The target is an AlpA family phage regulatory protein from Vibrio: MNTGNQMITNTGTTIEPLTITTREVLETTGFSRSTLTRQEANNGFPKATVARGMYSRKAVYDWLRENGLM

The starting design is an antibody Fv: VH: QVQLVESGGGVVQPGRSLRLSCAASGFTVSYQMMHWVRQAPGKGLEWVAVMMFSPDSKDYVDSVKGRFTISRDNSKNTLYLQMNRLRAEDTAVYYCARSVISSDSDNIGKLTFSMDVWGQGTTVTVSS VL: DIQMTQSPSSLSASVGDRVTITCRASQGINNKLGWYQQKPGKAPKRLIYAADFLQSGVPSRFSGSGSGTEFTLTISSVQPEDFVTYYCLQSKSLPLTFGGGTKVEIK

Predicted starting complex, target first:
């Protein structure tokens, strides 16, 4: 059953998925698709290497943190 | 259109608990950094808490640490503030706000989080 | 924690006056400063982000300047609707901290 981007632990605690979709990346960053492509090409933003349209959540958050955006 | 609506304020005695809700529409609450900000009567704004993208990533102003818990329910697109052991100095209007990266820009130097959308506020009064 | 010292706490002006409000940070915050306007009984509204970028829809009489530790909000020709309260906010590091506010009053 798809419950969105959440996983429930055996303690009932919500944990984040290990992946983040392109849609969520665009919404979180406010980037347009073209800006995201240029950030990937020029500024070290992570590429969607997990699967089509799927990024590593850790890599994306690390990039945001490294750039003072978290 | 993006909107935040707070609820759950009221009058309570010191030592009691209250839970505030902030219902979001027009965006996904788990994709943004979400904040609580309060304003005591006749006073300035005070930042209270943040819920970052990761549910483990929370922080609070020192005066509420150990008493307040920020949380969210992604299925209801709603942010919460659980306020325990309330004190008279917690009396305030409580606002929720989201912060977003303010520029769609290639230039990392122009990118910053700032609070672009605020709710109308809900009033908490703690009195004997 | 980063302390924000906002001055003045209040000022009086006539319509058409140039108004200047300052915020000083206790340590460098780069350009991570915003300016917010609050009308009585209303939530704050963002005017300026990243020290000097004007929010879409905000009149061009508002401008921001500064970097590092000293920042200024300027209203070039104050209008009747501008006689309200203004706050700065640093977003460089947690906890986020507001300035004490500046109430702009009609003379």
């Amino acid at each position: 059953m798809n419950t969105g981007n959440q996983m429930i632990t055996n303690t009932g605690t919500t944990i984040e998925p290990l992946t983040i979709t392109t849609r969520e990346v665009l919404e979180t960053t406010g980037f347009s698709r073209s800006t995201l492509t240029r950030q990937e090409a020029n500024n070290g933003f992570p590429k969607a290497t997990v699967a089509r349209g799927m990024y590593s959540r850790k890599a994306v958050y690390d990039w945001l943190r490294e750039n003072g955006l978290m | 259109q993006v909107q935040l609506v707070e609820s759950g304020g009221g009058v309570v005695q010191p030592g009691r608990s209250l839970r505030l809700s902030c219902a979001a529409s027009g965006f996904t609450v788990s994709y943004q950094m979400m904040h609580w900000v309060r304003q005591a009567p006749g006073k300035g704004l005070e930042w209270v808490a943040v819920m970052m993208f990761s549910p483990d990533s929370k922080d609070y102003v020192d005066s509420v640490k150990g008493r307040f818990t920020i949380s969210r329910d992604n299925s209801k697109n709603t942010l919460y503030l659980q306020m325990n052991r309330l004190r008279a100095e917690d009396t305030a209007v409580y606002y929720c706000a989201r912060s977003v990266i303010s520029s769609d820009s290639d230039n990392i130097g122009k990118l910053t989080f700032s609070m672009d959308v605020w709710g109308q506020g809900t009033t908490v009064t703690v009195s004997s | 924690d980063i302390q924000m010292t906002q001055s003045p706490s209040s000022l009086s002006a006539s319509v058409g006056d140039r108004v200047t409000i300052t915020c000083r940070a206790s340590q460098g915050i780069n350009n991570k400063l915003g300016w917010y306007q609050q009308k009585p009984g209303k939530a704050p509204k963002r005017l300026i982000y990243a020290a000097d970028f004007l929010q879409s829809g905000v009149p061009s009489r508002f401008s921001g300047s500064g970097s590092g530790t000293e920042f200024t909000l300027t209203i070039s020709s104050v209008q009747p609707e501008d006689f309200v309260t203004y706050y700065c906010l640093q977003s460089k590091s947690l906890p986020l901290t507001f300035g004490g506010g500046t109430k702009v009053e009609i003379k």

HC and LC mark the antibody's heavy and light chains, each numbered sequentially along the sequence shown, and residues with neither label belong to the target. All structures here are computed, and every verdict on binding comes from a predicted interface rather than a measurement.

At the start, the site is held by the three heavy-chain loops. CDR-H1 lies along the helix carrying Glu24, Glu27 and Thr28, while CDR-H2 reaches Glu16, Thr28, Tyr61 and Met70. The long CDR-H3 covers a largely hydrophobic patch around Phe31, Trp63 and Leu69 and extends to the polar Arg38, Gln39 and Asn43.

## Trial 1: HC Asp106

Q: What happens with proline in place of HC Asp106, in CDR-H3?

A: Predicted binding is weaker than for the starting design. The aspartate forms a salt bridge with Arg38, and its backbone hydrogen-bonds to Gln39 and Asn43. Proline has no charge or backbone NH and restricts the loop's shape, any of which could matter. The variant cannot be placed reliably on the target, so the cause stays open.

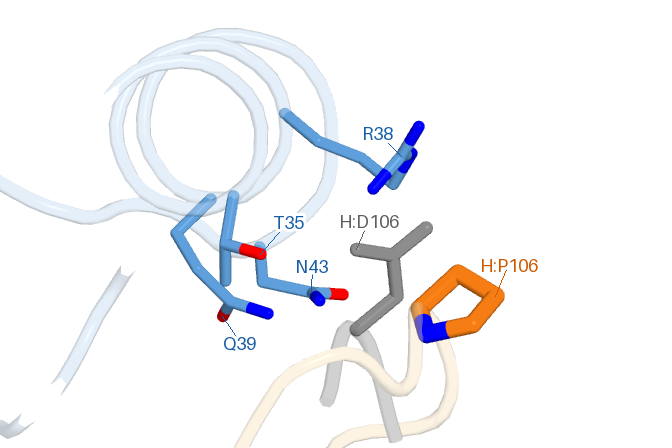
Proline in place of HC Asp106 near Arg38, Gln39 and Asn43, with the old side chain in gray, the new one in orange and target residues in blue. Each close-up shows one of several predicted models, with close polar atoms joined by dashes; the description keeps to bonds found in a majority of the models.

## Trial 2: HC Pro55

Q: How does the design fare with isoleucine in place of HC Pro55, in CDR-H2?

A: The modelled interface improves, and this becomes the running best. Proline touches only Glu16, whereas isoleucine also reaches Tyr61, plausibly because its branched hydrocarbon extends farther from the loop. CDR-H3 adjusts too: HC Val100 meets Gly30, and HC Ile101 gains contact with Phe31 and a backbone hydrogen bond to Thr29. HC Asp106 loses its salt bridge and its bond to Asn43, so a gain is possible without them.

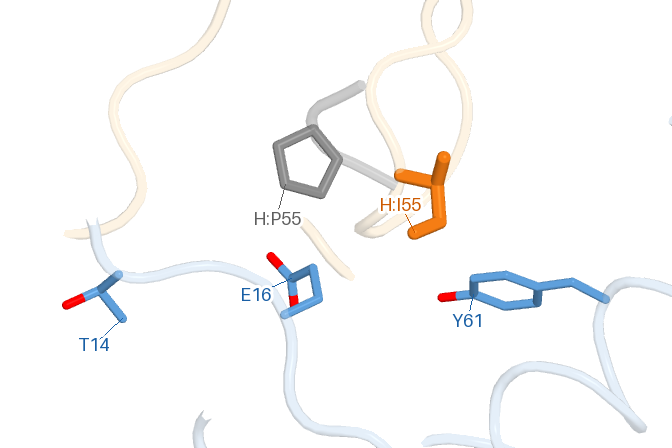
Isoleucine in place of HC Pro55, with Thr14, Glu16 and Tyr61.

## Trial 3: HC Phe113

Q: What does tryptophan in place of HC Phe113, in CDR-H3, do?

A: Predicted affinity rises, so the running best now carries HC Ile55 and HC Trp113. Phenylalanine rests against Leu64 and Leu69. Tryptophan trades Leu64 for Met1 and Thr28, keeps Leu69 and hydrogen-bonds to its backbone. A broader ring with an NH donor seems to suit this spot. The pose also shifts, restoring the HC Asp106 salt bridge while other CDR-H3 contacts with Thr35, Asn42 and Asn43 drop away, so the gain may not be wholly local.

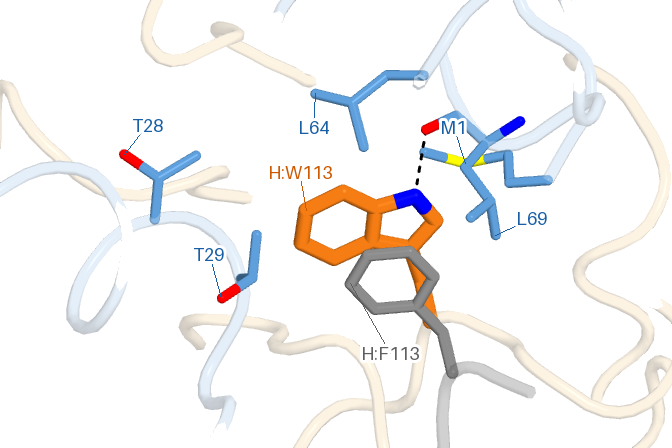
Tryptophan in place of HC Phe113, with Met1, Thr28, Leu64 and Leu69.

## Trial 4: LC Lys32

Q: Does arginine in place of LC Lys32, in CDR-L1, make a difference?

A: Predicted binding is about the same, and the substitution is not kept. Lysine has no consistent contact with the target. Arginine lies against Gly68 and hydrogen-bonds to the backbones of Asn67 and Gly68. Such bonds at the rim may do little more than replace bonds to water.

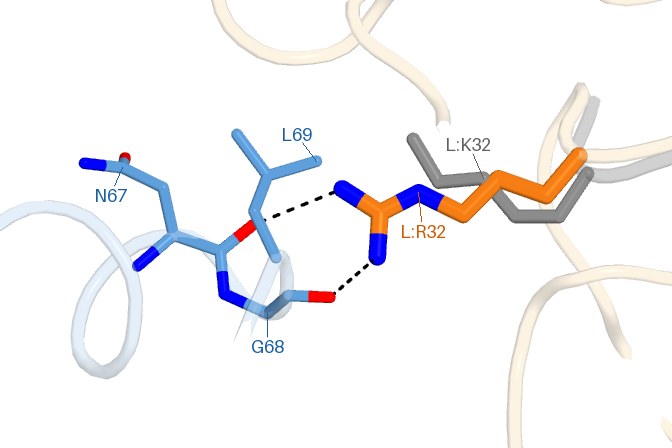
Arginine in place of LC Lys32, with Asn67, Gly68 and Leu69.

## Trial 5: HC Met52

Q: And serine in place of HC Met52, in CDR-H2?

A: Predicted affinity holds roughly level, and the running best keeps its methionine. That side chain touches Thr3 and Met70, while the much shorter serine makes no lasting contact. These contacts with the target's two ends apparently contribute little.

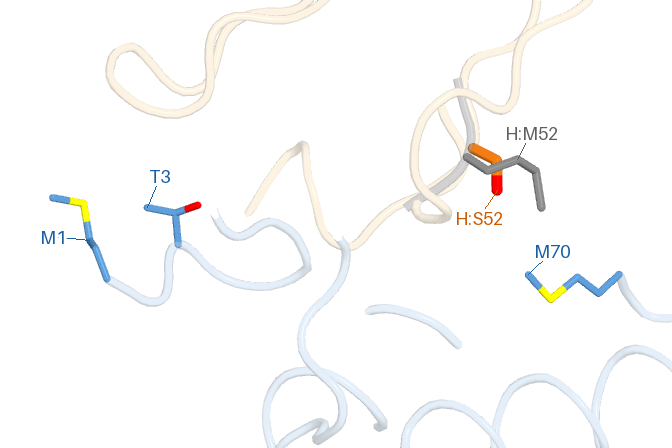
Serine in place of HC Met52, with Met1, Thr3 and Met70.

## Trial 6: HC Tyr31

Q: What follows from isoleucine in place of HC Tyr31, in CDR-H1?

A: This variant is expected to be a weaker binder than the running best. Both residues lie against Glu24 and Glu27 and make a backbone hydrogen bond to Thr28, although the variant loses the bond between HC Ser54 and Glu16. The local contacts do not explain the drop. A flat ring may simply cover the glutamate side chains better than a compact branched group.

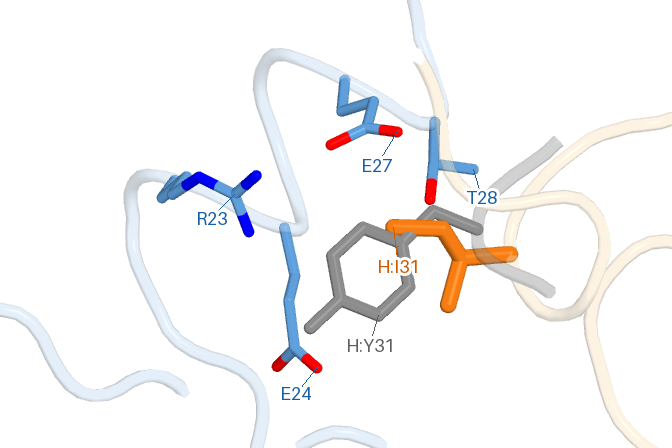
Isoleucine in place of HC Tyr31, with Glu24, Glu27 and Thr28.

## Trial 7: HC Phe53

Q: What is the effect of tryptophan in place of HC Phe53, in CDR-H2?

A: Predicted affinity falls sharply. Phenylalanine nestles among Thr28, Tyr61, Leu64 and Met70, a mostly hydrophobic pocket. The tryptophan variant has no trustworthy pose from which to read contacts, but a reasonable inference is that the double ring is too large for the space.

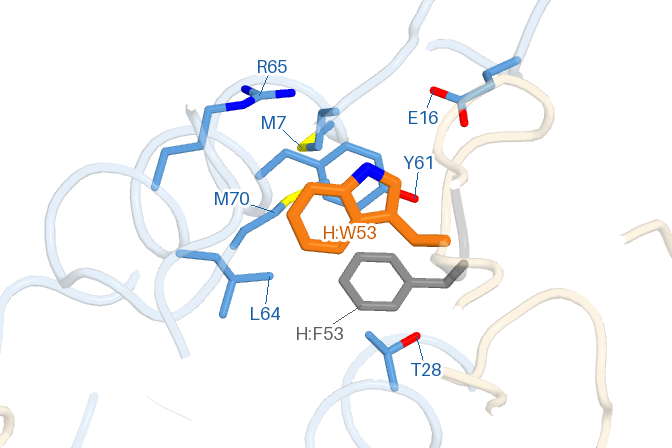
Tryptophan in place of HC Phe53, with the variant laid onto the earlier design's pose near Thr28, Tyr61, Leu64 and Met70.

## Trial 8: HC Ile101

Q: Where does valine in place of HC Ile101, in CDR-H3, leave the design?

A: The modelled interface deteriorates greatly. Valine keeps isoleucine's backbone hydrogen bond to Thr29 and its contacts with Thr29 and Phe31, and even adds Leu69. Nothing there accounts for so large a loss. With one carbon fewer, valine may touch the same neighbours while filling the space between them less well.

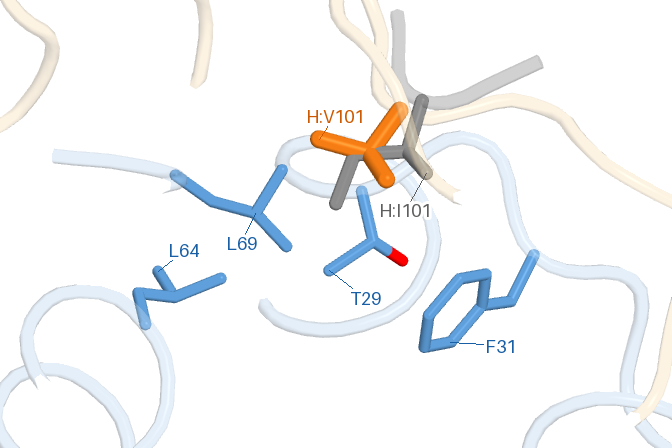
Valine in place of HC Ile101, with Thr29, Phe31 and Leu69.

## Trial 9: HC Tyr31

Q: What about asparagine in place of HC Tyr31?

A: Predicted binding is much weaker. Tyrosine spans Glu24 and Glu27, while the asparagine variant yields no dependable placement. Taken with isoleucine, this suggests that the position needs breadth: a smaller nonpolar side chain costs something, and a small polar one costs more.

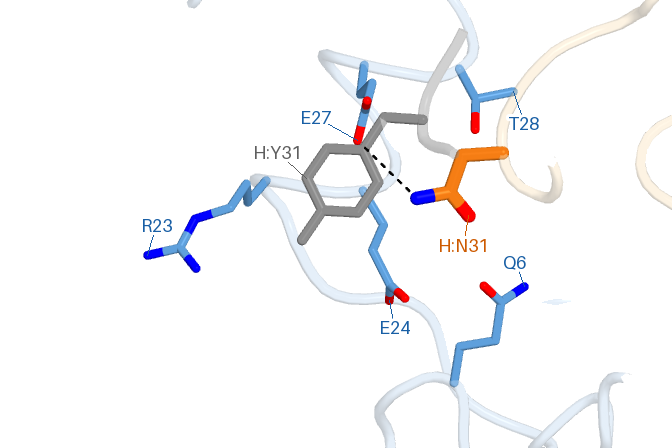
Asparagine in place of HC Tyr31, with Glu24, Glu27 and Thr28.

## Trial 10: LC Leu94

Q: How does phenylalanine in place of LC Leu94, in CDR-L3, turn out?

A: The modelled interface is neither clearly better nor worse, so leucine stays. It touches Thr3 and Gln6 and shares a backbone hydrogen bond with Asn2. Phenylalanine holds none of these, and HC Asp106 also loses some packing against Arg38. As with HC Met52, contact with the target's N-terminal tail looks dispensable, perhaps because the tail is flexible.

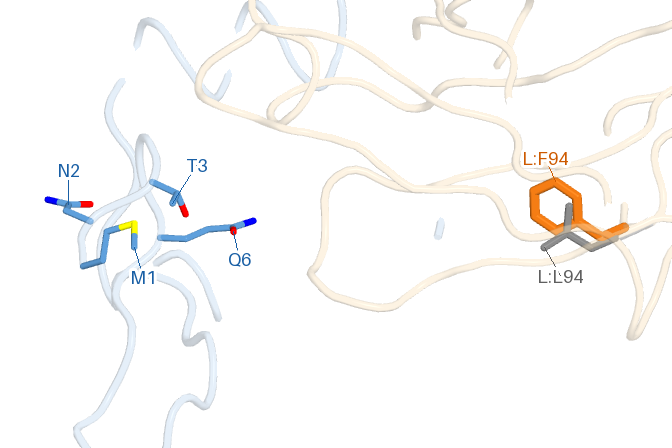
Phenylalanine in place of LC Leu94, with Asn2, Thr3 and Gln6.

## Trial 11: HC Gln32

Q: What comes of lysine in place of HC Gln32, in CDR-H1?

A: Predicted affinity falls. A positive charge near Glu27 might seem attractive, but lysine only repeats glutamine's hydrogen bond to that residue's backbone and forms no salt bridge. Meanwhile HC Thr28 loses its backbone hydrogen bond to Glu27, hinting that the long side chain disturbs how the loop sits.

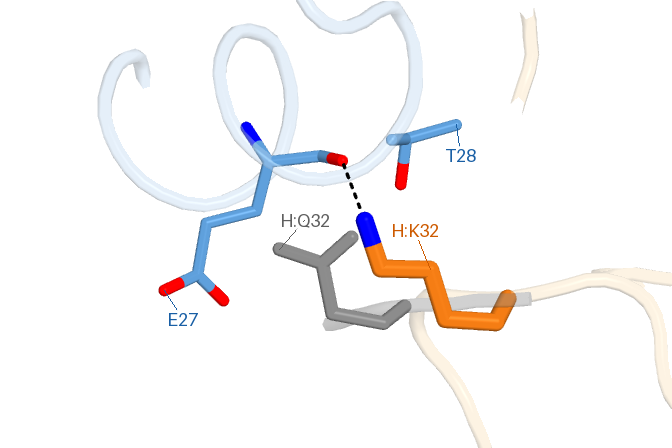
Lysine in place of HC Gln32, with Glu27 and Thr28.

## Trial 12: HC Ser54

Q: How does the complex respond to leucine in place of HC Ser54, in CDR-H2?

A: A far weaker binder is expected. Serine hydrogen-bonds to Glu16, which leucine's side chain cannot do, and leucine leans on Tyr61 instead. The pose moves: HC Phe53 loses Tyr61, and HC Ile55 loses both Thr14 and its backbone bond to Glu16. The added bulk seems to displace both neighbours.

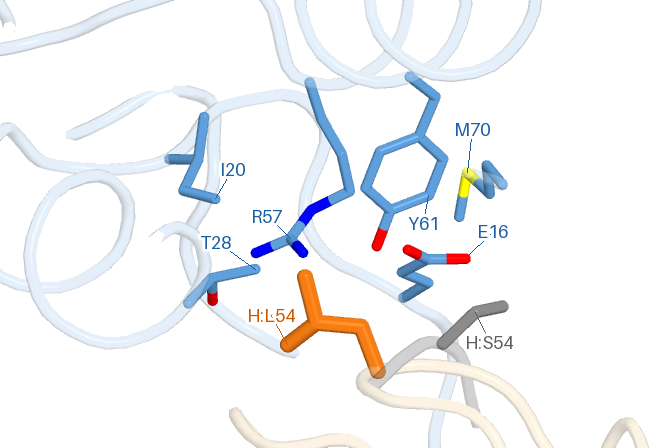
Leucine in place of HC Ser54, with Glu16 and Tyr61.

## Trial 13: HC Met33

Q: What happens with proline in place of HC Met33, in CDR-H1?

A: The modelled interface deteriorates. Methionine touches Met1, and proline has no stable target contact. HC Gln32 gains packing against Glu27, but HC Ser54 loses its bond to Glu16 and HC Val100 leaves Gly30. Since other tail contacts seem expendable, proline's backbone constraint may be the larger problem.

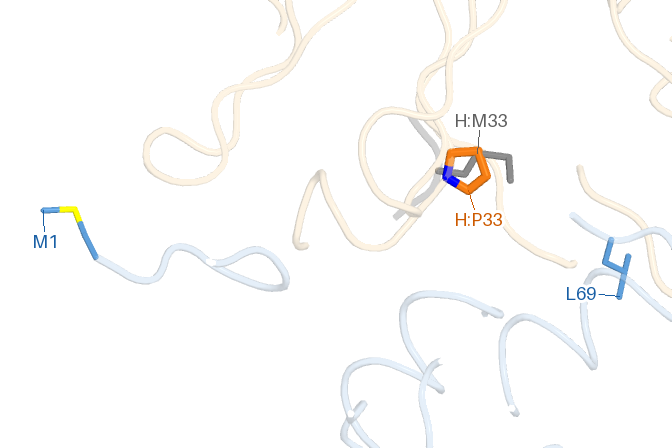
Proline in place of HC Met33, with Met1 and Leu69.

## Trial 14: HC Trp113

Q: What does tyrosine in place of HC Trp113 do?

A: Predicted binding is weaker. Tyrosine still touches Leu69, but it hydrogen-bonds to the backbone of Thr28 rather than Leu69 and gives up the packing against Met1 and Thr28. The pose shifts, and the bond from HC Ser54 to Glu16 goes. Tryptophan outperforms both single-ring residues, probably through its size and the placement of its donor.

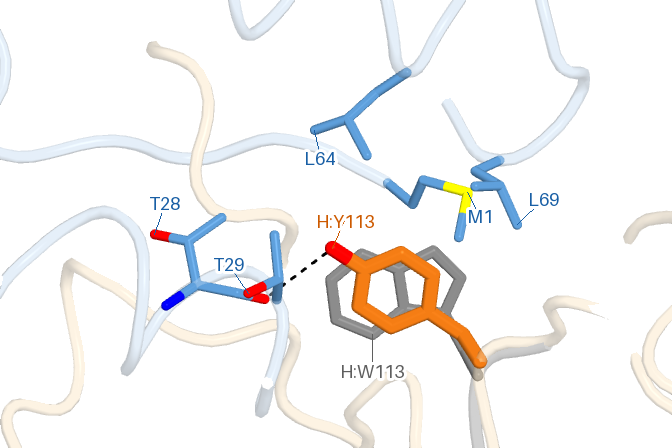
Tyrosine in place of HC Trp113, with Met1, Thr28 and Leu69.

## Trial 15: HC Val100

Q: And threonine in place of HC Val100, in CDR-H3?

A: Predicted affinity drops. Both residues sit against Gly30, so the contacts offer no explanation. Their shapes are similar, but threonine swaps a methyl for a hydroxyl, which may be partly shielded from water without gaining a partner on the target.

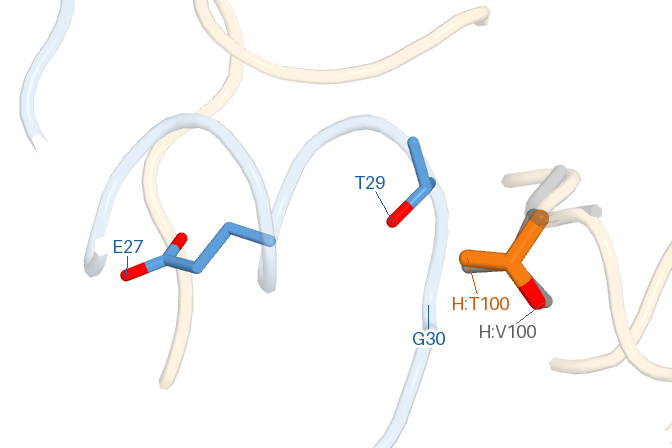
Threonine in place of HC Val100, with Glu27, Thr29 and Gly30.

## Trial 16: HC Gln32

Q: How does the design fare with threonine in place of HC Gln32?

A: Predicted binding is stronger, and this becomes the running best. Threonine only grazes Glu27, giving up glutamine's hydrogen bond to its backbone, and HC Ser54 loses its bond to Glu16. However, HC Thr28 gains a further hydrogen bond to Glu27. Set beside lysine, this suggests that a short side chain lets CDR-H1 settle better against the helix.

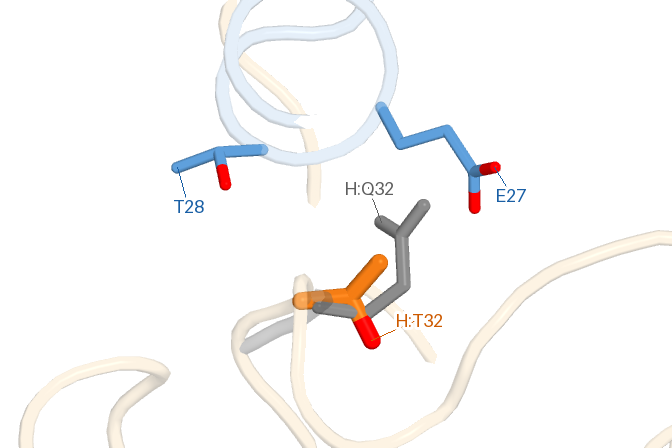
Threonine in place of HC Gln32, with Glu27 and Thr28.

## The final design

The best design overall carries HC Thr32, HC Ile55 and HC Trp113, with the light chain unchanged: VH: QVQLVESGGGVVQPGRSLRLSCAASGFTVSYTMMHWVRQAPGKGLEWVAVMMFSIDSKDYVDSVKGRFTISRDNSKNTLYLQMNRLRAEDTAVYYCARSVISSDSDNIGKLTWSMDVWGQGTTVTVSS VL: DIQMTQSPSSLSASVGDRVTITCRASQGINNKLGWYQQKPGKAPKRLIYAADFLQSGVPSRFSGSGSGTEFTLTISSVQPEDFVTYYCLQSKSLPLTFGGGTKVEIK

Its interface is modelled with confidence, and it is expected to be a much stronger binder than the starting design.

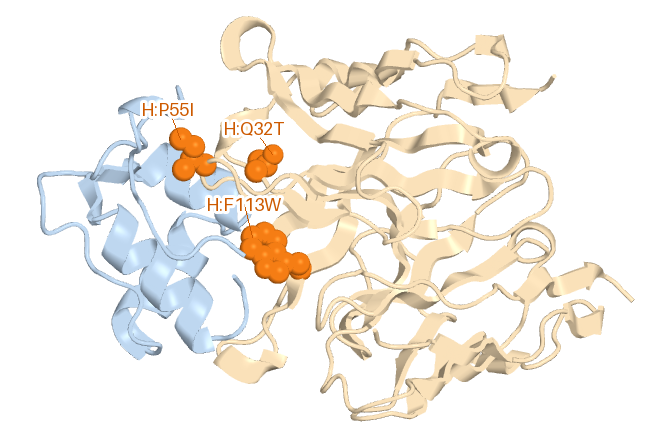
The whole final complex, with the target in pale blue, the binder in pale orange and the side chains that differ from the start as orange spheres.

## What this target wants

The predictions favor a heavy-chain interface built on closely fitted nonpolar and aromatic side chains. In CDR-H2, that means HC Phe53 in the pocket by Tyr61 and Leu64, a small residue at HC 54, and HC Ile55 along the loop from Thr13 to Glu16. In CDR-H1, they favor the ring of HC Tyr31 across Glu24 and Glu27, with a short HC Thr32 and with HC Thr28 hydrogen-bonded to Glu27.

In CDR-H3, the preferred residues are HC Val100 at Gly30, HC Ile101 against Thr29 and Phe31, and HC Trp113 at Leu69. HC Asp106 faces Arg38 at the polar edge, while HC Ile108 and HC Leu111 cover Trp63 but were never varied.

The predictions argue against extra bulk at HC 53 or 54, smaller side chains at HC 31, 101 or 113, a hydroxyl at HC 100, lysine at HC 32, and proline at HC 33 or 106. Adding light-chain bonds at the rim or losing contacts with the target's N-terminal tail appears to matter little.